Shaping an antibody against a putative pterin-4-alpha-carbinolamine dehydratase

Let us begin with an arginine, set on a strand among tyrosines. It marks our site on the putative pterin-4-alpha-carbinolamine dehydratase from Spongiibacteraceae.

Here is the target: MSEIAALSDTEVQARLESHNEWALQGSKLYRRLVFEDFVHAFGFMTQIAIVAEKIDHHPEWANVYRTVDIYLTTHEAGGVSERDFELLEKIEHLIGDR

And here is our starting antibody Fv: VH: EVQLLESGGGVVQPGGSLRLSCAASGFTFSKYDMNWVRQAPGRGLEWVSAIGFKGDKTYYADSVKGRFTISRDNSKNTLYLQMNSLRAEDTAVYYCAKFPLDIVKSGGDDATAYWGQGTLVTVSS VL: DIVMTQSPLSLPVTPGEPASISCRSSQSLVSILGASELDWYLQKPGQSPQLLIYLVAFRYSGVPDRFSGSGSGTDFTLKISRVEAEDVGVYYCMQTLQYPFTFGQGTRLEIK

The predicted pose of the binder on its target:
Amino acid sequence: MSEIAALSDTEVQARLESHNEWALQGSKLYRRLVFEDFVHAFGFMTQIAIVAEKIDHHPEWANVYRTVDIYLTTHEAGGVSERDFELLEKIEHLIGDR
Amino acid sequence: EVQLLESGGGVVQPGGSLRLSCAASGFTFSKYDMNWVRQAPGRGLEWVSAIGFKGDKTYYADSVKGRFTISRDNSKNTLYLQMNSLRAEDTAVYYCAKFPLDIVKSGGDDATAYWGQGTLVTVSS
Amino acid sequence: DIVMTQSPLSLPVTPGEPASISCRSSQSLVSILGASELDWYLQKPGQSPQLLIYLVAFRYSGVPDRFSGSGSGTDFTLKISRVEAEDVGVYYCMQTLQYPFTFGQGTRLEIK
Repeated sequence: MSEIAALSDTEVQARLESHNEWALQGSKLYRRLVFEDFVHAFGFMTQIAIVAEKIDHHPEWANVYRTVDIYLTTHEAGGVSERDFELLEKIEHLIGDR
Repeated sequence: EVQLLESGGGVVQPGGSLRLSCAASGFTFSKYDMNWVRQAPGRGLEWVSAIGFKGDKTYYADSVKGRFTISRDNSKNTLYLQMNSLRAEDTAVYYCAKFPLDIVKSGGDDATAYWGQGTLVTVSS
Repeated sequence: DIVMTQSPLSLPVTPGEPASISCRSSQSLVSILGASELDWYLQKPGQSPQLLIYLVAFRYSGVPDRFSGSGSGTDFTLKISRVEAEDVGVYYCMQTLQYPFTFGQGTRLEIK
């Protein structure tokens, strides 16, 4: 199947105008989420994991207690691709359903 | 509407004590770490103290450590700063502040920051 | 303690022109989570500080898009693409990586 192309920084910034809770950090989309406690943080990560596995595209992320930092990038593209925005929108949908 | 209202400032002699209060409303106070920040007249901002949202962890600037005690009462939505052994260099406007934190939806605030109007503490003989 | 150094300390600007404020830290602000822990505040004359930018680059709600933040590690920049009269005041960067939290000295922006 065809290779995935990285979006330019200009294209990424334009897309992020409608996703203002995310920012471009280096070559990655970035968002910090904070939850009431660890169980809520870990539970939400589990919901993302299910979606990420279904689309075969996974975040780079870290959790300390109730904080989750999420980075989205496409290694084979060398930066942000449409796949990252696909996962971003699914994460936002999960946030909206809460 | 979110409000942070400081009180308890005033004029005190060196070596004296004051207790500052900060009444919080319009947000779920018990979910957030809280801070005191001060500003001496004509000077920049200086962080003074912080307390964790559960009240079990406290932190102090070296300049106030051992003399100031931060506390909170989550049932009254109130933050406190007990200031003992006051010195002239403690003269400042003291602000109660919540620093930005984006708690996800189920009780959730945006990444929000709130500051009170400040209360003036003057330490002079 | 992490020392935060701002430059310039005084910034006279003609309305409509861009402005840029630098903030440098004495050590990296990158946390174990991977993000740089740096916020920007504005204190307008006679007012309490107000948040402009958090976590380097996120604009706080209600902050005009002429404000932007960038940087990582030890070097950070706040930019105003077109200065307006309401932007007058003192700008502070602040690190929240570790206690004690520390502010820069402030940059006074004035209309010349």

Numbering is sequential along each chain; H: and L: mark the heavy and light chains, and target residues have no prefix. Our arginine, R32, forms a salt bridge with L:E37. Around it, CDR-H3 lies along L33 to F35, CDR-L1 reaches D69 and Y71, and CDR-L2 covers Y30.

Nothing here is measured: the structures are computed, and each verdict on binding reflects how a prediction model rates the interface. We compare each variant with the template, the best design so far.

1. We start with H:D102->A / L:S31->I. The CDR-H3 aspartate only grazes V34, as the CDR-L1 serine does R32. Predicted binding is far weaker, and we keep the starting template. The variant cannot be placed reliably on the target, which such faint contacts do not explain.

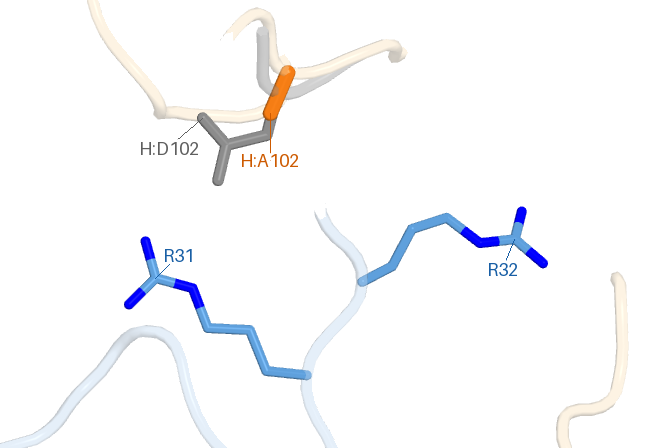
H:D102->A beside R31 and R32, with the old side chain gray, the new one orange and target residues blue. Each close-up shows one of several predicted models, with close polar atoms joined by dashes; a bond that most other predictions lack is treated as absent in the text.

2. Next comes H:D102->P / L:F58->I. The aspartate skims V34, while the CDR-L2 phenylalanine covers E21, W22, A23 and Y30. This variant is superior by the score and becomes the template. H:P102 rests against R32 and V34 and makes a backbone-to-backbone hydrogen bond with V34. L:I58 keeps E21 and Y30. Elsewhere, the bonds from H:K31 to R66 and L:G34 to Y71 disappear, and H:I103 leaves F35. Proline may hold the loop in a shape that pairs with the target strand, though either mutation could be responsible.

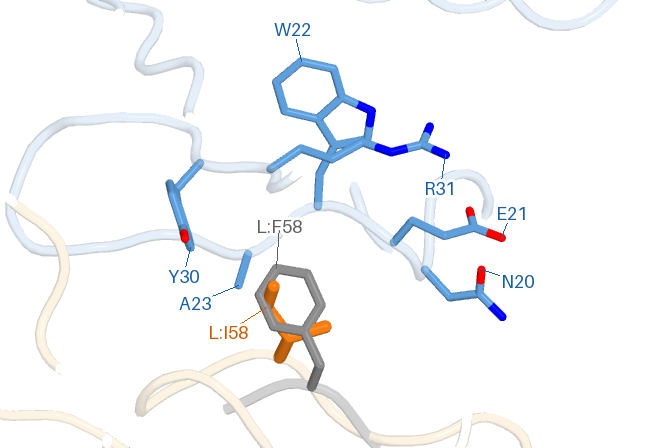
L:F58->I with E21, W22, A23 and Y30.

3. Now take H:D109->T / L:L33->T / L:S36->N. Only the CDR-L1 leucine has steady contacts, with A62, N63, V64, T67 and D69. Predicted binding is stronger, and all three mutations carry forward. H:T109, in CDR-H3, hydrogen-bonds to E21. L:T33 still touches A62 and V64 and bonds to D69, while L:N36 brushes Q25. The backbone from L:T33 to L:A35 bonds to Y71, and that of framework L:G71 to Q25. Plausibly, hydroxyls suit the acidic E21 and D69 better than a like charge or a hydrocarbon does.

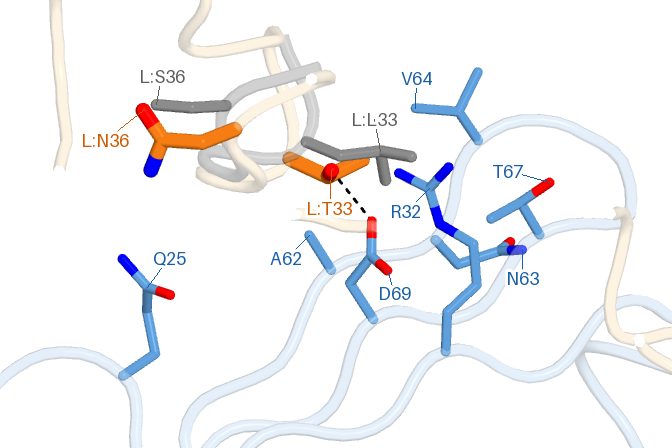
L:L33->T / L:S36->N with Q25, A62, V64 and D69.

4. Consider L:T33->N / L:L55->R / L:I58->R. The threonine bonds to D69 and Y71; in CDR-L2, the leucine meets Y30 and R32, and the isoleucine E21 and Y30. The result is far inferior by the score. No dependable pose emerges, so repulsion between L:R55 and R32 is only a guess.

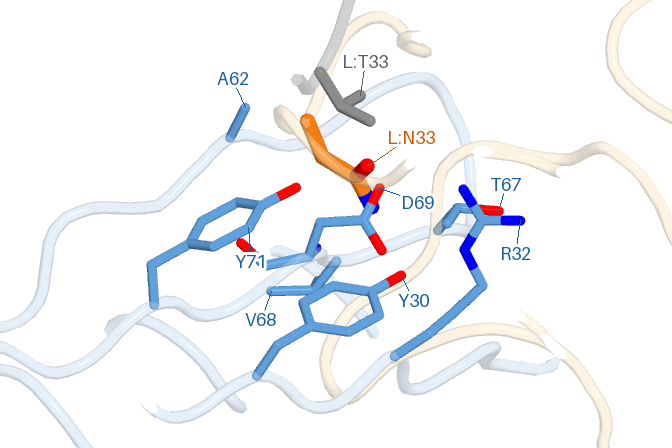
L:T33->N laid onto the template's pose, near A62, D69 and Y71.

5. In H:V104->Y / L:G34->L, we change a CDR-H3 valine nestled against L33, F35 and R98, and a CDR-L1 glycine whose backbone bonds to Y71. Predicted binding is much weaker. H:Y104 keeps the valine's backbone bond to V34 and touches F35 and I95, but loses L33 and R98. L:L34 hardly reaches Y71. Either position may lack room for a larger residue.

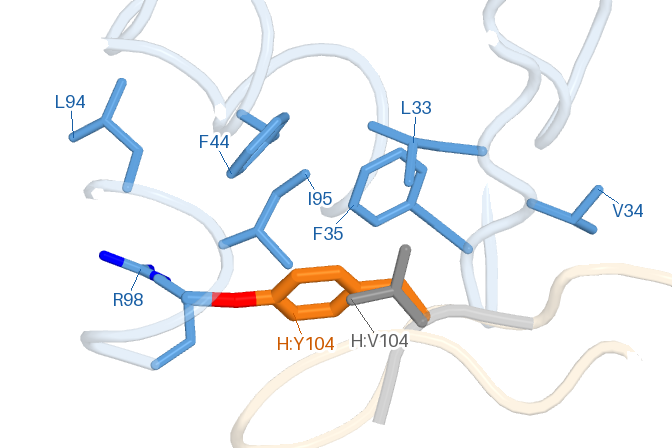
H:V104->Y among L33, V34, F35, I95 and R98.

6. We turn to H:F53->L / H:T109->D / L:A57->S. The CDR-H2 phenylalanine leans on R66, the threonine bonds to E21, and the CDR-L2 alanine skims A23, L24 and Q25. By the score, this is far inferior. Its placement is uncertain, but restoring a negative charge near E21 may contribute.

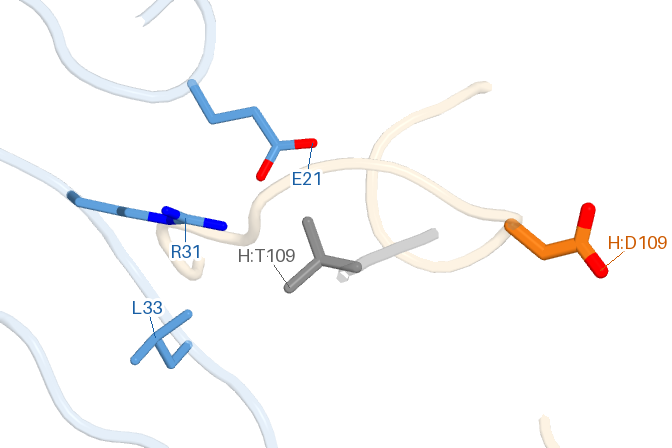
H:T109->D laid onto the template's pose, near E21, R31 and L33.

7. What about L:S31->R / L:L55->W? The serine now has no steady partner, and the leucine lies against Y30 and R32. Predicted binding comes out far weaker, with no trustworthy pose. Added positive charge or a bulky ring near R32 could be the trouble.

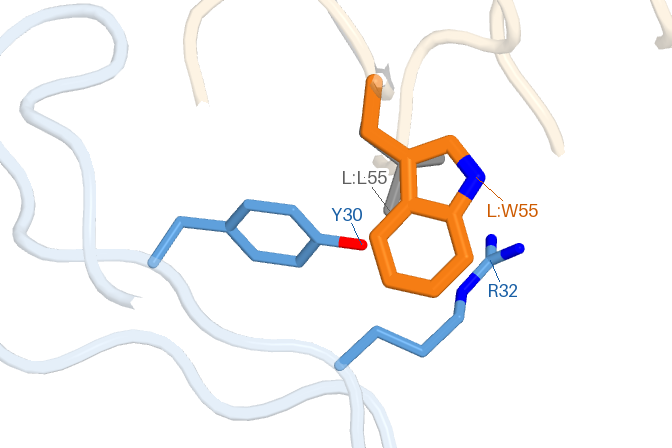
L:L55->W beside Y30 and R32.

8. H:L101->D / H:P102->F / H:T109->R all fall in CDR-H3. The leucine touches V34, the proline holds R32 and V34, and the threonine bonds to E21. The variant is greatly inferior by the score. H:D101 only grazes V34 and R66, H:F102 keeps R32 but loses V34, and H:R109 merely brushes E21 and R31. A new bond from H:S106 to the R98 backbone apparently cannot offset the looser hold on the strand.

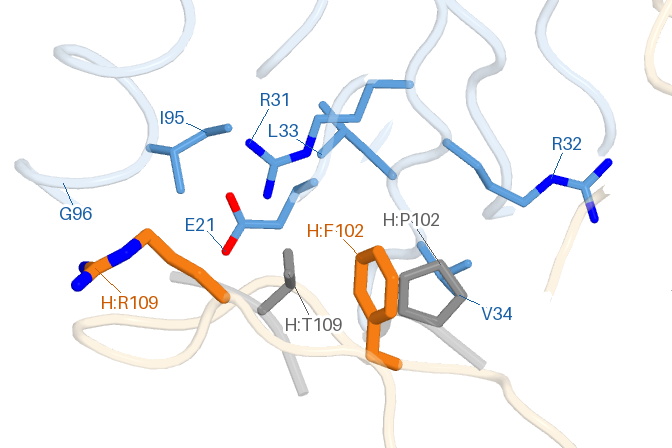
H:P102->F / H:T109->R with E21, R31, R32 and V34.

9. Now for H:P102->L / L:T33->N. The proline sits against R32 and V34; the threonine contacts A62, V64, D69 and Y71. Predicted binding is weaker, so the template stays. H:L102 retains the backbone bond to V34 without the packing. L:N33 keeps A62 and its bond to D69 but loses V64 and Y71. This suggests that the fit around a hydrogen bond matters too.

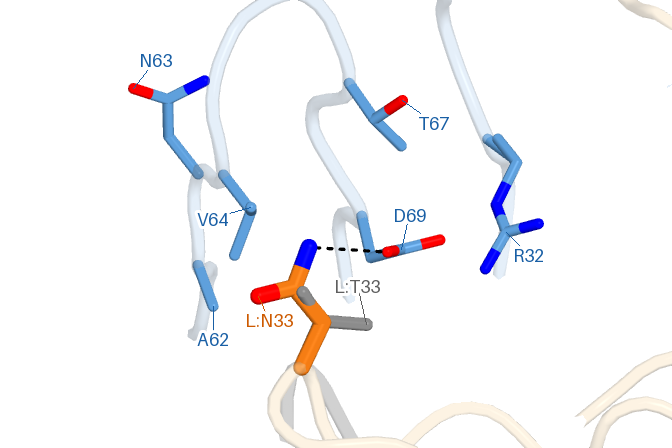
L:T33->N with A62, V64 and D69.

10. Take H:K31->W / L:A35->F. The CDR-H1 lysine scarcely reaches R66, and the CDR-L1 alanine bonds to Y71 through its backbone. The pair is superior by the score and joins the template. H:W31 lies against E36, with a backbone bond to R66, and L:F35 spreads across Y30, R31, R32, D69 and Y71. H:F53 and H:K54 pick up Y65, and L:L55 trades packing on Y30 for a backbone bond, while L:T33 leaves V64 and L:V56 leaves Q25. The rings probably cover surface that was left open, but we cannot divide the credit.

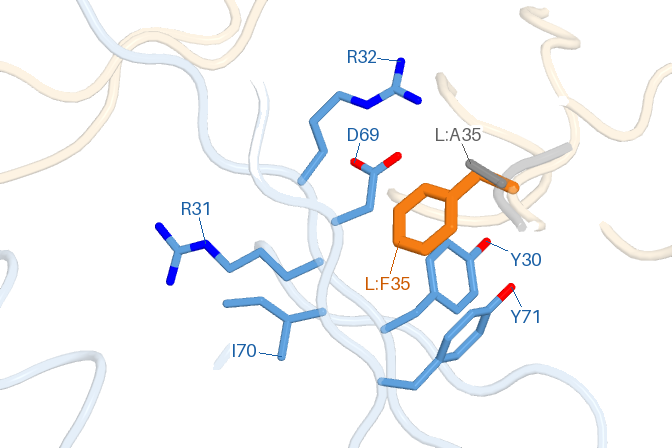
L:A35->F among Y30, R31, R32, D69 and Y71.

11. Next is H:D33->W / H:I103->V / H:V104->Y. The CDR-H1 aspartate brushes R66, the isoleucine touches V34, and the valine bonds to V34 while meeting L33, F35 and R98. We get far weaker predicted binding. Without a reliable pose, we can only suspect crowding by the new aromatics.

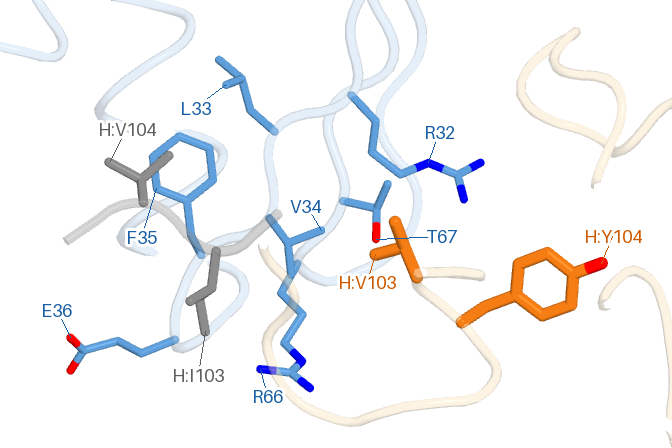
H:I103->V / H:V104->Y laid onto the template's pose, along L33, V34 and F35.

12. In H:F53->L / L:L55->T, we replace the ring lying on Y65 and R66 and the leucine lying on R32. This proves far inferior by the score. H:L53 only skims R66, and L:T55 bonds to and touches Y30 but leaves R32. The bonds from H:K54 to Y65 and L:A57 to Y30 also go. The smaller side chains seem unable to span the same surfaces.

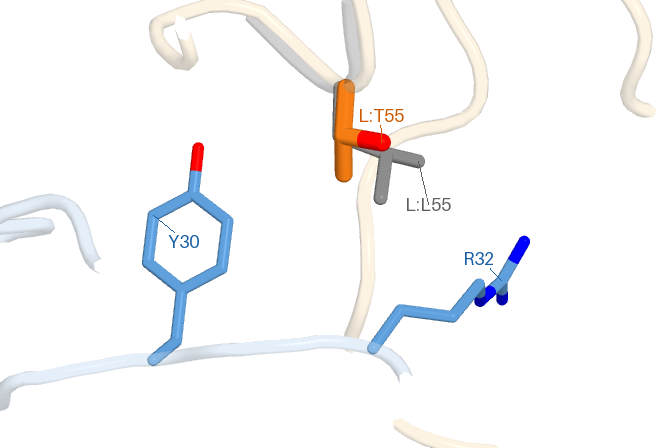
L:L55->T beside Y30 and R32.

13. Consider H:D33->G / L:I58->P. The aspartate is in faint contact with R66, and the isoleucine rests on E21 and Y30. Predicted binding is much weaker, and the complex has no convincing arrangement. Glycine loosens a backbone and proline restricts it, so either could reshape its loop.

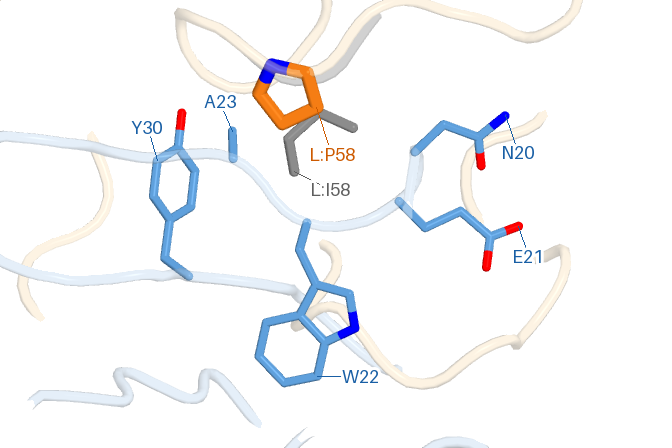
L:I58->P laid onto the template's pose, near E21, W22 and Y30.

14. What of H:G108->Y / L:T33->S? The CDR-H3 glycine grazes I95; the threonine touches A62 and bonds to D69. By the score, the variant is greatly inferior. H:Y108 still only grazes I95, and L:S33 keeps D69 but loses A62, while H:S106 gains a bond to the R98 backbone. Threonine's methyl or glycine's flexibility may matter, but these small contact changes hardly explain so large a drop.

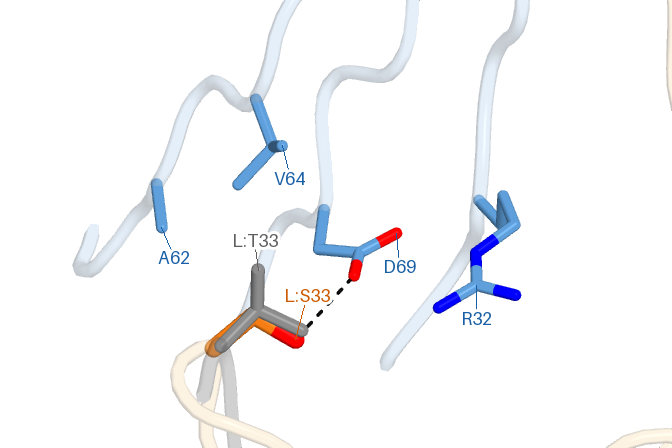
L:T33->S with R32, A62, V64 and D69.

15. H:F53->L / L:F35->P replaces the ring on Y65 and R66 and the ring spanning Y30 to R32, D69 and Y71. Predicted binding is far weaker. H:L53 scarcely meets R66, and L:P35 reaches only Y30 and D69. Some neighboring packing returns, but hydrogen bonds to Y65 and Y30 vanish. Lost aromatic coverage is a likely cause.

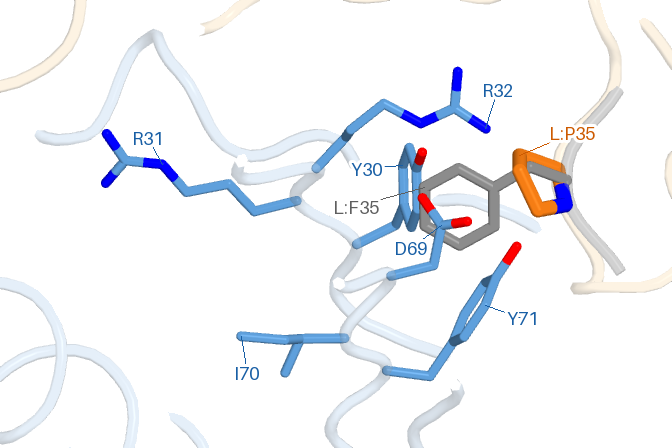
L:F35->P among Y30, R32, D69 and Y71.

16. Now take H:D33->Y / H:V104->M. The aspartate lightly touches R66, and the valine fits against L33, F35 and R98. The outcome is far inferior by the score, with no dependable pose to inspect. Both residues grow, and methionine lacks the beta branching that favors an extended backbone; either feature might hurt.

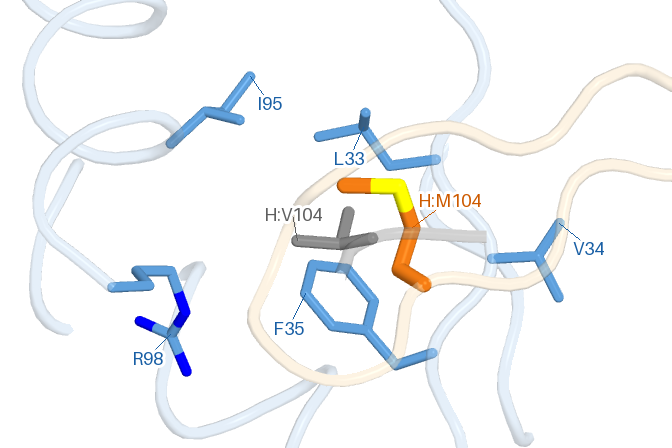
H:V104->M with L33, V34, F35 and R98.

17. We turn to H:P102->M / L:A57->Y. The proline engages R32 and V34, and the alanine's backbone bonds to Y30. Predicted binding is much weaker, and the template stands. The variant cannot be positioned with confidence; perhaps CDR-H3 loses its shape, or tyrosine crowds CDR-L2.

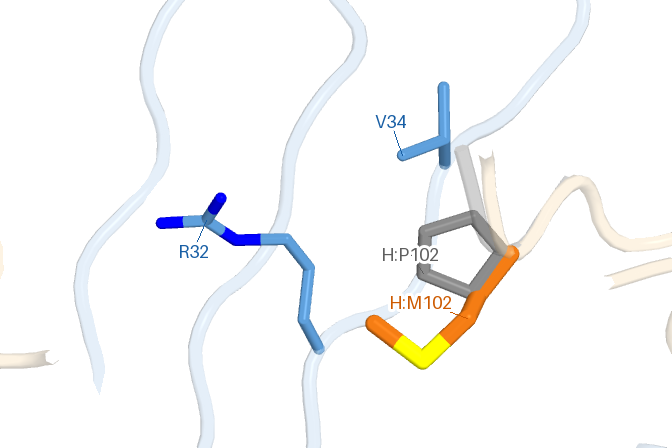
H:P102->M beside R32 and V34.

Our best design is therefore variant 10, carrying H:K31->W / H:D102->P / H:D109->T / L:L33->T / L:A35->F / L:S36->N / L:F58->I. Its interface is modelled with confidence, and its predicted binding is far stronger than at the start.

Here is its sequence: VH: EVQLLESGGGVVQPGGSLRLSCAASGFTFSWYDMNWVRQAPGRGLEWVSAIGFKGDKTYYADSVKGRFTISRDNSKNTLYLQMNSLRAEDTAVYYCAKFPLPIVKSGGTDATAYWGQGTLVTVSS VL: DIVMTQSPLSLPVTPGEPASISCRSSQSLVSITGFNELDWYLQKPGQSPQLLIYLVAIRYSGVPDRFSGSGSGTDFTLKISRVEAEDVGVYYCMQTLQYPFTFGQGTRLEIK

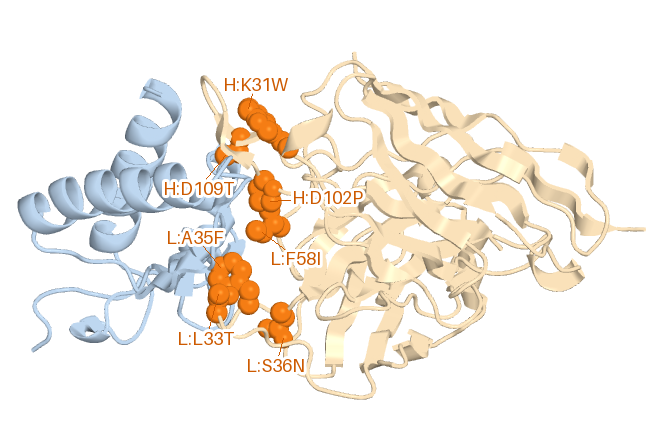
The whole final complex, target pale blue and binder pale orange, with side chains that differ from the start as orange spheres.

So what does this target want? Along R32 to F35, the predictions favor a hydrophobic CDR-H3 that pairs its backbone with V34, using rigid H:P102 and compact H:V104 alongside H:L101 and H:I103. They favor aromatics on the broader surfaces: L:F35 across Y30, R32 and Y71, H:F53 on Y65 and R66, and H:W31 on E36. Facing the acidic D69 and E21, they prefer small hydroxyl-bearing residues, L:T33 and H:T109. Our arginine is held by acidic L:E37 and aliphatic L:L55, with L:I58 covering Y30 nearby.

The predictions discourage enlarging H:V104, replacing H:P102, shrinking H:F53 or L:F35, and putting charges in place of hydrophobic contacts or H:T109. Even residues with slight contacts, such as H:D33, may not be free to change. Because the mutations always come in combination, each single-position preference remains an inference.